# Designing a minibinder against GrdX

The target is the GrdX protein from Clostridia.

Target sequence: MKNIRCLTNNPMVIDRGLPFVDAMPGSSVVELFRAVRKEIMGGYRLITHPLTGSMGPDRNPYKSIMLAGIPGKVDPRSLEIIERAIGFAEGFTETEMHSNWDSSTLKDFQLIDMDFIKEYLNGSEEPFL

Starting binder sequence: SSYKEAKKIIQPYRARIILKSNGLPFTDDNIKEALREVLKEKGINDEEEVKIALEMFKEMFLQ

The predicted pose of the binder on its target:
């Protein structure tokens, strides 16, 4: 995969210290998706879906989004996908959806999010599919 | 959207991670064993909770 990048608010992913990871600690999912849109406008394309693994966009506060490409030409499919994801995330930005998780649950959410991009983190040739 | 309801979604995802990490197929027995491990971490040792979580796992990942 050429020129891969990862935008993430997930501290487990950030703590891996990988050079292709752009850290956004403390960012909301909406803020993360907007940052991803900016990269898509710069020519990167999505290689993971921003809503993958959501049981509703408001449940897991952690997201890790993989991008690939050479900056320049805008990929219209990636743009369509991220715009729809932003629309969904904005619809669930409420005052009460985010603040009641204990630390054990937040860690579970971090593990679950990281698993969706596991094949890019370890360089494994045979992910379980 | 209760706190308790959201936690029930976590159990199937955690079990799937265990199975994938160990290279295990998604058989009922393997799923149940993974779910027992996840529930035990949360202090739950109840086969009815395992059965409920198995059905949720199947809905989420197997259809």
């Amino acid at each position: 995969m050429k020129n891969i990048r990862c935008l993430t608010n997930n501290p487990m992913v950030i703590d891996r210290g990988l050079p292709f990871v752009d850290a956004m600690p403390g960012s909301s999912v909406v803020e993360l998706f907007r940052a991803v849109r900016k990269e898509i406008m710069g020519g990167y394309r999505l290689i993971t879906h921003p809503l993958t693994g959501s049981m509703g966009p408001d449940r897991n506060p952690y997201k890790s989004i993989m991008l690939a490409g050479i900056p320049g030409k805008v990929d219209p499919r990636s743009l369509e996908i991220i715009e729809r994801a932003i629309g969904f995330a904005e619809g669930f930005t409420e005052t009460e959806m985010h603040s009641n998780w204990d630390s054990s649950t937040l860690k579970d959410f971090q593990l679950i999010d990281m698993d969706f991009i596991k094949e890019y983190l370890n360089g494994s040739e045979e992910p379980f599919l | 959207s209760s706190y308790k309801e959201a936690k029930k979604i976590i159990q199937p995802y955690r079990a799937r991670i265990i199975l994938k990490s160990n290279g295990l197929p998604f058989t009922d027995d393997n799923i149940k064993e993974a779910l027992r491990e996840v529930l035990k971490e949360k202090g739950i040792n109840d086969e009815e909770e395992v059965k409920i979580a198995l059905e949720m796992f199947k809905e989420m990942f197997l259809q």

All structures and outcomes described here were predicted by a model, and none was measured experimentally.

## Helix 1 and the face it presents to GrdX

The mutant p.Ala6Met ranked worse than the starting design, which remained the current lead. Ala6, in the binder's first helix, had rested against the target's Trp101. With methionine there, the binder adopted a different pose, and the new side chain only grazed target Lys118. The longer residue may have been hard to accommodate among its existing neighbors.

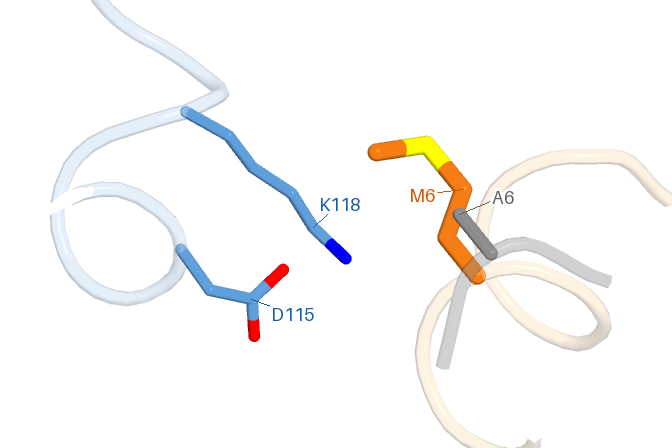
The p.Ala6Met replacement near target Asp115 and Lys118, with the old binder laid onto the new pose, the old side chain gray, the new one orange and target residues blue. Only one of the repeated predictions is pictured each time, with dashes for its possible hydrogen bonds; the description keeps to bonds found in a majority of the models.

Predicted binding was weaker for p.Ile9Phe + p.Tyr13Leu + p.Gly23Asp. In helix 1, Phe9 kept the contact with target Met55 but exchanged Arg59 for Gly56, while the smaller Leu13 held target Met55 and Ile112 and lost Phe116. Loop position 23 had no lasting target contact in either form. Binder Ala6 also left target Trp101, and binder Glu41 came near the similarly charged target Asp108. Thinner packing and repulsion were both plausible costs, but no single replacement could be blamed.

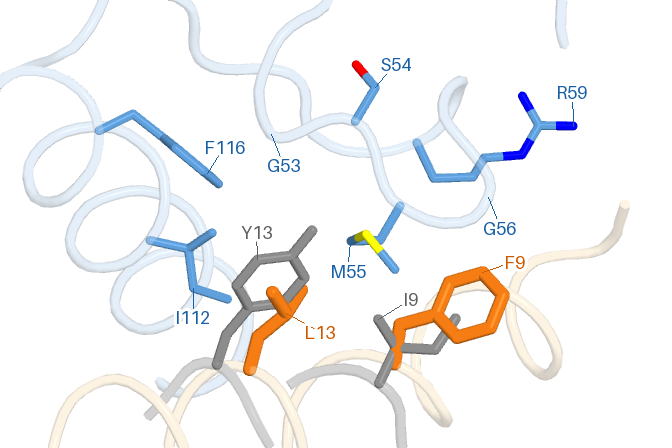
The p.Tyr13Leu and p.Ile9Phe replacements, with target residues including Met55, Arg59, Ile112 and Phe116.

With p.Lys20Tyr, the binder underperformed in silico. Lys20, late in helix 1, had formed a salt bridge with target Asp115. Neutral tyrosine could not reproduce it and merely brushed target Lys118, while binder Tyr13 lost its packing against target Met55. This suggested that a positive charge served the position better than an aromatic ring.

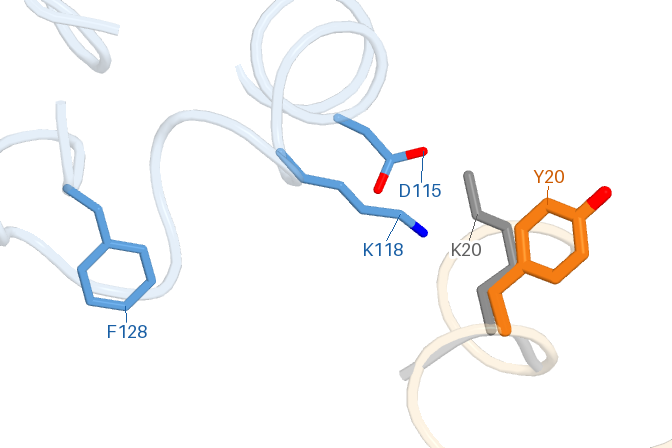
The p.Lys20Tyr replacement beside target Asp115, Lys118 and Phe128.

The combination p.Arg14Leu + p.Arg16Lys + p.Asn22Asp ranked far worse. All three positions lay in helix 1. Arg14 had packed against target Asp108 and Leu111 and formed a salt bridge with Asp108, whereas Arg16 and Asn22 had only skirted the target. The mutant could not be placed reliably on GrdX, so its contacts could not be read, and the effects of the three replacements remained entangled.

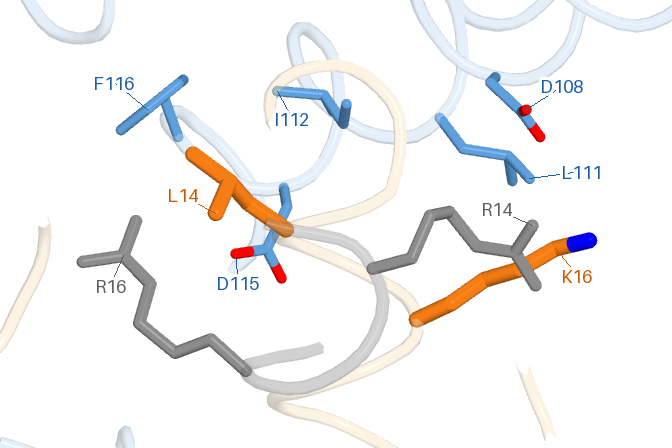
The p.Arg14Leu and p.Arg16Lys replacements laid onto the earlier design's pose, with target Asp108, Leu111, Ile112, Asp115 and Phe116.

The replacement p.Ile9Gly was expected to hurt binding. Isoleucine had reached from helix 1 to target Met55 and Arg59. Glycine left only a marginal contact with Met55, and the pose shifted. Removing the side chain probably sacrificed useful packing, and glycine's flexibility also tends to destabilize a helix.

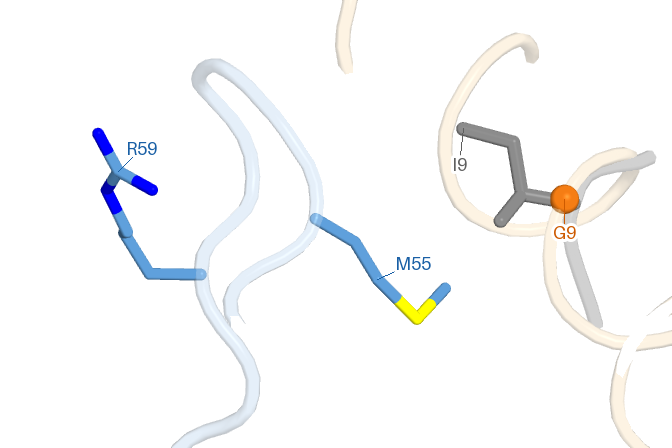
The p.Ile9Gly replacement facing target Met55 and Arg59.

The mutant p.Tyr3Trp + p.Ala6Phe + p.Ser21Phe was predicted to bind far worse. Tyr3 had packed against target Asn100 and Trp101 and hydrogen-bonded to the backbone of Asn100 and Asp102, as well as to the Asp102 side chain. Ala6 had also met Trp101, while Ser21 had scarcely reached target Lys118. With three larger aromatic residues on helix 1, no dependable pose emerged. Crowding was a possible cause, though it could not be assigned to one site.

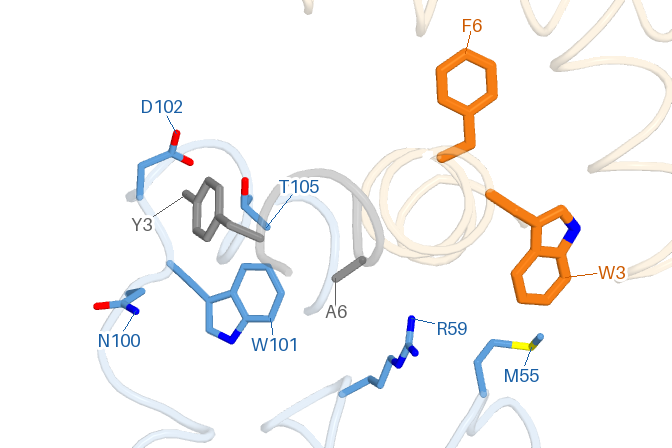
The p.Tyr3Trp and p.Ala6Phe replacements laid onto the earlier design's pose, with target residues including Met55, Asn100, Trp101 and Asp102.

## Helix 2 and the length of helix 1

Predicted binding was weaker with p.Lys42Glu. From helix 2, Lys42 had made a hydrogen bond to target Ser104 and a salt bridge to target Asp108. Glutamate held no stable contact, as might be expected of a negative side chain facing an aspartate. Packing against target Leu111 also passed from binder Arg14 to Ile17, an exchange that apparently did not make up for the loss.

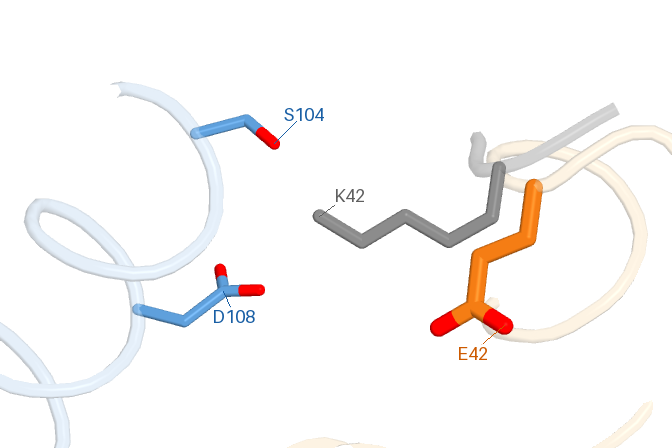
The p.Lys42Glu replacement near target Ser104 and Asp108.

Tested alone, p.Ile9Phe ranked worse than the current lead. The binder took up a different pose, in which Phe9 had no persistent target contact to replace isoleucine's packing against target Met55 and Arg59. Together with the glycine mutant, this suggested that the site suited a medium-sized aliphatic side chain.

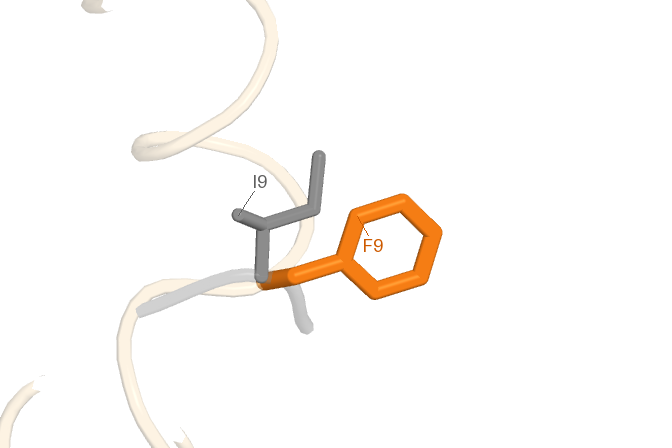
The p.Ile9Phe replacement, with the old binder laid onto the new pose and no target residue close enough to be drawn.

The mutant p.Ile17Leu underperformed in silico by a wide margin. Ile17, in helix 1, had packed against target Ile112 and Asp115, and with leucine the model found no trustworthy pose. The two residues have the same composition, but isoleucine branches one carbon closer to the backbone. The site therefore seemed sensitive to shape, although there were no new contacts to confirm that reading.

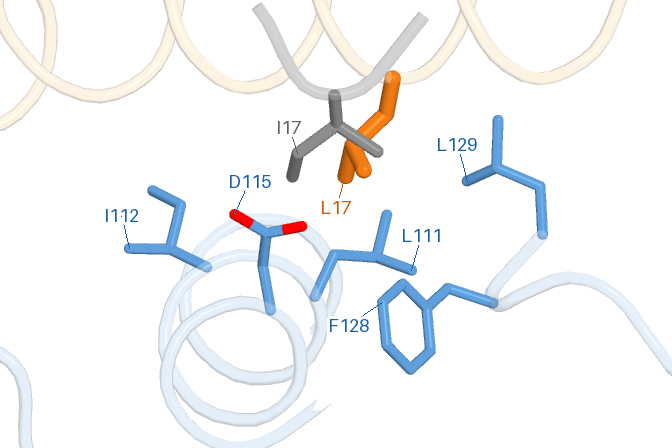
The p.Ile17Leu replacement with target Leu111, Ile112, Asp115, Phe128 and Leu129.

For p.Lys20Arg, predicted binding was essentially unchanged, and lysine was retained. Arginine preserved the salt bridge to target Asp115 but also lay close to the positive target Lys118. Given the earlier tyrosine result, the charge appeared to matter more than which basic residue supplied it.

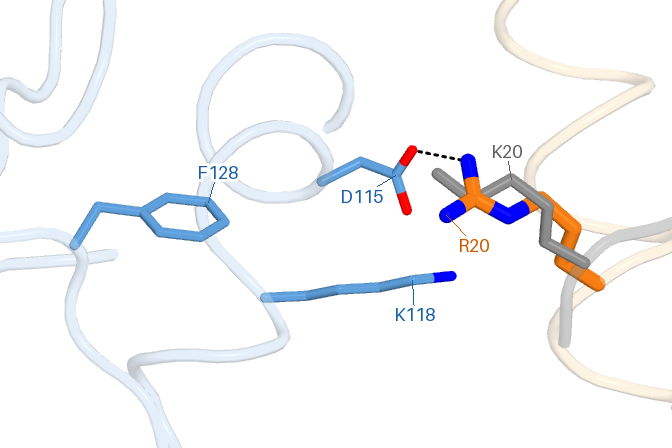
The p.Lys20Arg replacement beside target Asp115, Lys118 and Phe128.

The replacement p.Tyr3Phe was predicted to bind worse. Phenylalanine lacks only tyrosine's hydroxyl group, yet the binder moved to a different pose and residue 3 lost its hold on the target loop from Asn100 to Asp102. Hydrogen bonding to that loop had probably helped to position the start of helix 1.

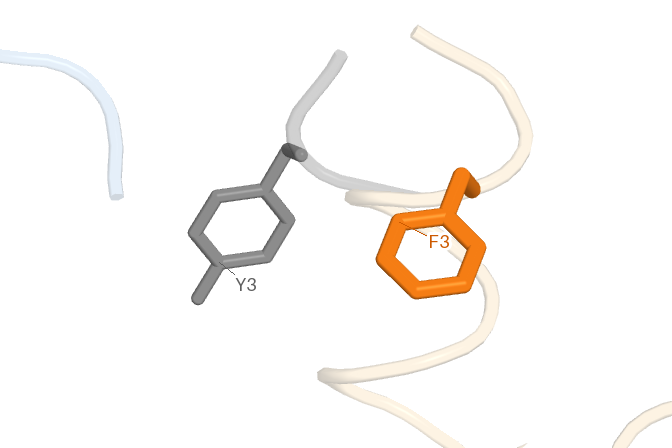
The p.Tyr3Phe replacement, with the old binder laid onto the new pose and no target residue within drawing range.

The mutant p.Tyr3Phe + p.Ala6Leu + p.Arg16Leu also ranked worse. In a shifted pose, Phe3 lay against target Thr95 and Trp101 without tyrosine's hydrogen bonds. Leu6 reached target Met55, Trp101 and Phe109, and Leu16 made no consistent contact. Binder Lys7 gained packing on Trp101, but binder Ile10 lost target Ile112 and binder Glu41 approached the like charge of target Asp108. The broader packing at position 6 was evidently not enough to rescue this combination.

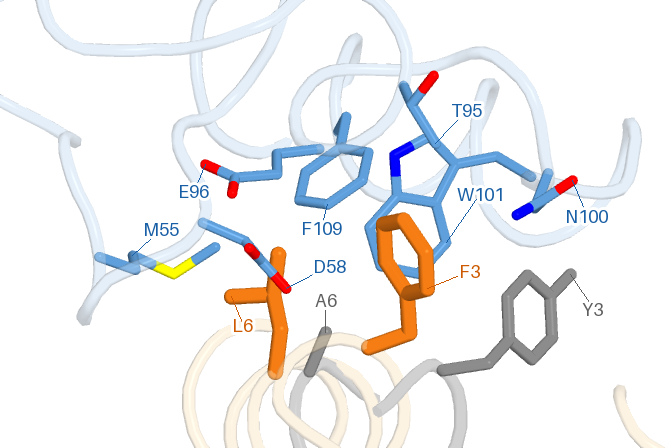
The p.Tyr3Phe and p.Ala6Leu replacements, with target residues including Met55, Thr95, Trp101 and Phe109.

## The Asp108 to Lys118 helix and the Trp101 loop of GrdX

The mutant p.Ser21Glu ranked better and became the current lead. Near the end of helix 1, both serine and glutamate made only glancing contact with target Lys118, so the contacts alone did not explain the gain. Attraction between the new negative charge and that lysine was a reasonable inference, as was glutamate's greater preference for helices.

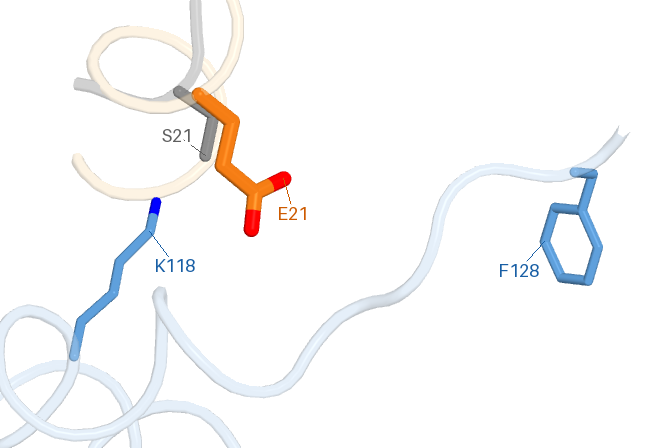
The p.Ser21Glu replacement near target Lys118 and Phe128.

Added to that design, p.Arg14Leu outperformed it in silico and was carried forward. Leucine gave up arginine's salt bridge with target Asp108 but still packed against that residue, and it contacted target Ile112 in place of Leu111. Binder Lys42 lost its hydrogen bond to target Ser104. A compact nonpolar fit against Ile112 apparently outweighed these polar losses. The same replacement had been part of a triple mutant that ranked far worse, which showed how little a combined result can say about one member.

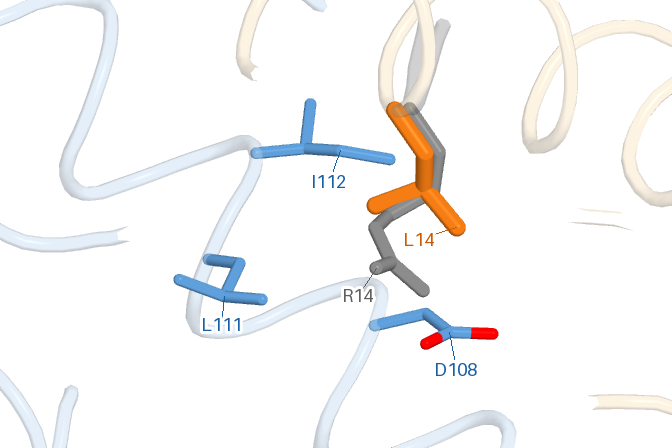
The p.Arg14Leu replacement against target Asp108, Leu111 and Ile112.

Predicted binding was stronger for p.Tyr3Lys + p.Ala6Met + p.Ala53Leu, and all three replacements entered the current lead. By this stage Tyr3 only packed against target Trp101. Lys3 kept that packing and added a hydrogen bond to the backbone of target Asn100. Met6 extended alanine's contact with Trp101 to target Met55, Arg59 and Phe109, and binder Lys7 gained packing against target Thr105. Position 53, in helix 3, stayed clear of the target.

Methionine at position 6 had ranked worse when introduced alone into the starting design. Perhaps a flexible lysine at position 3, about one helical turn away, left it room that tyrosine had not. The background had changed elsewhere too, however, and none of the three replacements could be credited individually.

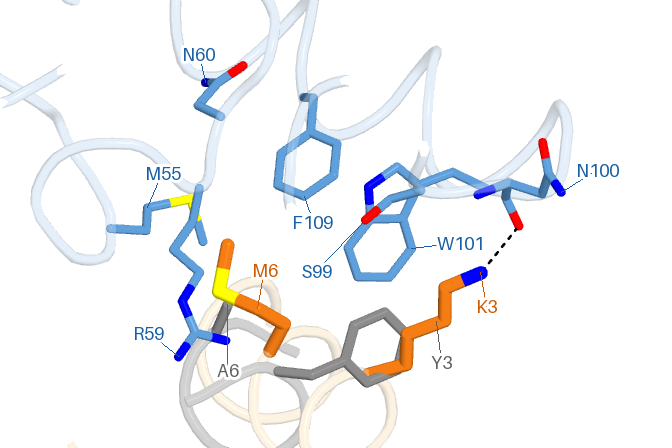
The p.Ala6Met and p.Tyr3Lys replacements, with target residues including Met55, Arg59, Asn100, Trp101 and Phe109.

The replacement p.Leu14Phe was predicted to bind far worse than the current lead, so leucine stayed. Phenylalanine retained target Asp108 and Ile112 and added Leu111, but binder Ile17 lost its packing against both Leu111 and Ile112. The rigid ring appeared to gain contact at its neighbor's expense, consistent with the sensitivity already seen at position 17.

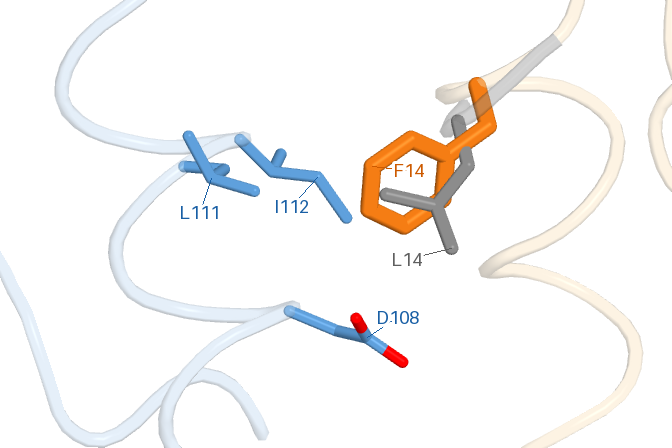
The p.Leu14Phe replacement against target Asp108, Leu111 and Ile112.

## The loop after helix 2

The mutant p.Asn45Asp ranked about the same as the current lead and was not adopted. Neither side chain at this binder loop position engaged the target in a sustained way, so the added negative charge had no evident partner to attract or repel.

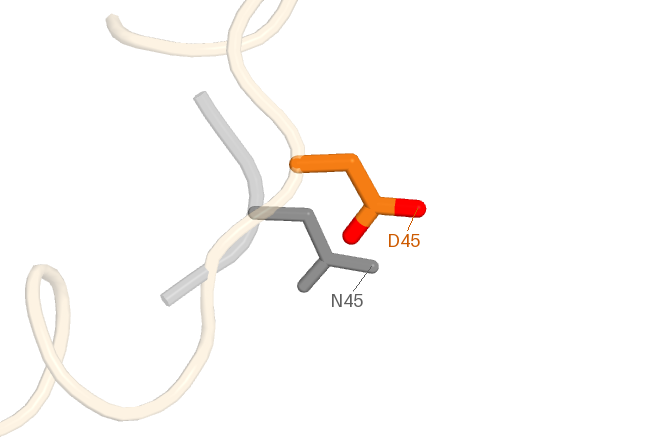
The p.Asn45Asp replacement, with no target residue near enough to be drawn.

Predicted binding likewise held level with p.Asp46Asn, and aspartate was kept. This neighboring loop residue had no regular target contact before or after the replacement, which probably explained why removing its charge mattered so little.

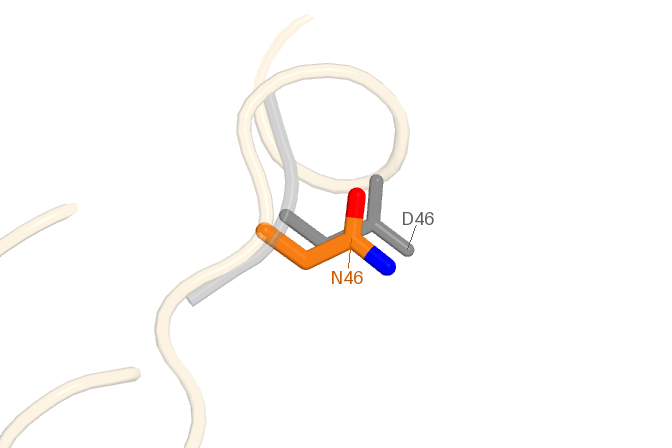
The p.Asp46Asn replacement, with no target residue close enough to appear.

## The assembled interface

The best design overall was p.Tyr3Lys + p.Ala6Met + p.Arg14Leu + p.Ser21Glu + p.Ala53Leu. It ranked far better than the starting binder, and its interface was predicted with confidence. In this model, binder Glu21 formed a salt bridge with target Lys118, where the contact had earlier been only slight.

Final binder sequence: SSKKEMKKIIQPYLARIILKENGLPFTDDNIKEALREVLKEKGINDEEEVKILLEMFKEMFLQ

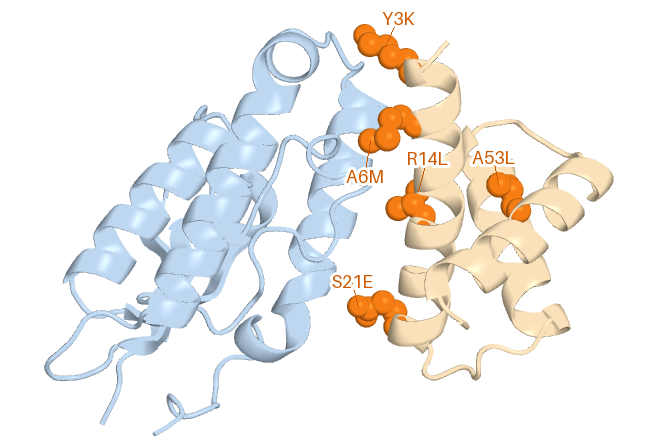
The whole final complex, with the target pale blue, the binder pale orange and the side chains that differ from the start shown as orange spheres.

## What GrdX wants from a binder

The predictions favored one helix presenting a closely fitted nonpolar stripe to target Met55, Trp101, Phe109, Leu111, Ile112 and Phe116. Binder Met6, Ile9, Ile10, Tyr13, Leu14 and Ile17 formed that stripe. Isoleucine was preferred at positions 9 and 17, and leucine at 14. Methionine at 6 was favored only in the combination that included Lys3. Ile10 was never replaced and Tyr13 was never replaced alone, so their importance was inferred mainly from their contacts.

Around the stripe, the models favored complementary polar groups. Position 3 suited a side chain able to pack against target Trp101 while hydrogen-bonding to its loop. Binder Lys7 paired with target Asp102, and Lys42 with target Asp108. Position 20 called for lysine or arginine opposite target Asp115, and position 21 for glutamate opposite target Lys118.

The predictions disfavored phenylalanine at positions 3, 9 and 14, glycine at 9, leucine at 17, tyrosine at 20 and a negative charge at 42. The charge changes at loop positions 45 and 46 offered nothing. Across the interface, predicted binding appeared to depend more on side chains fitting alongside their neighbors than on added bulk.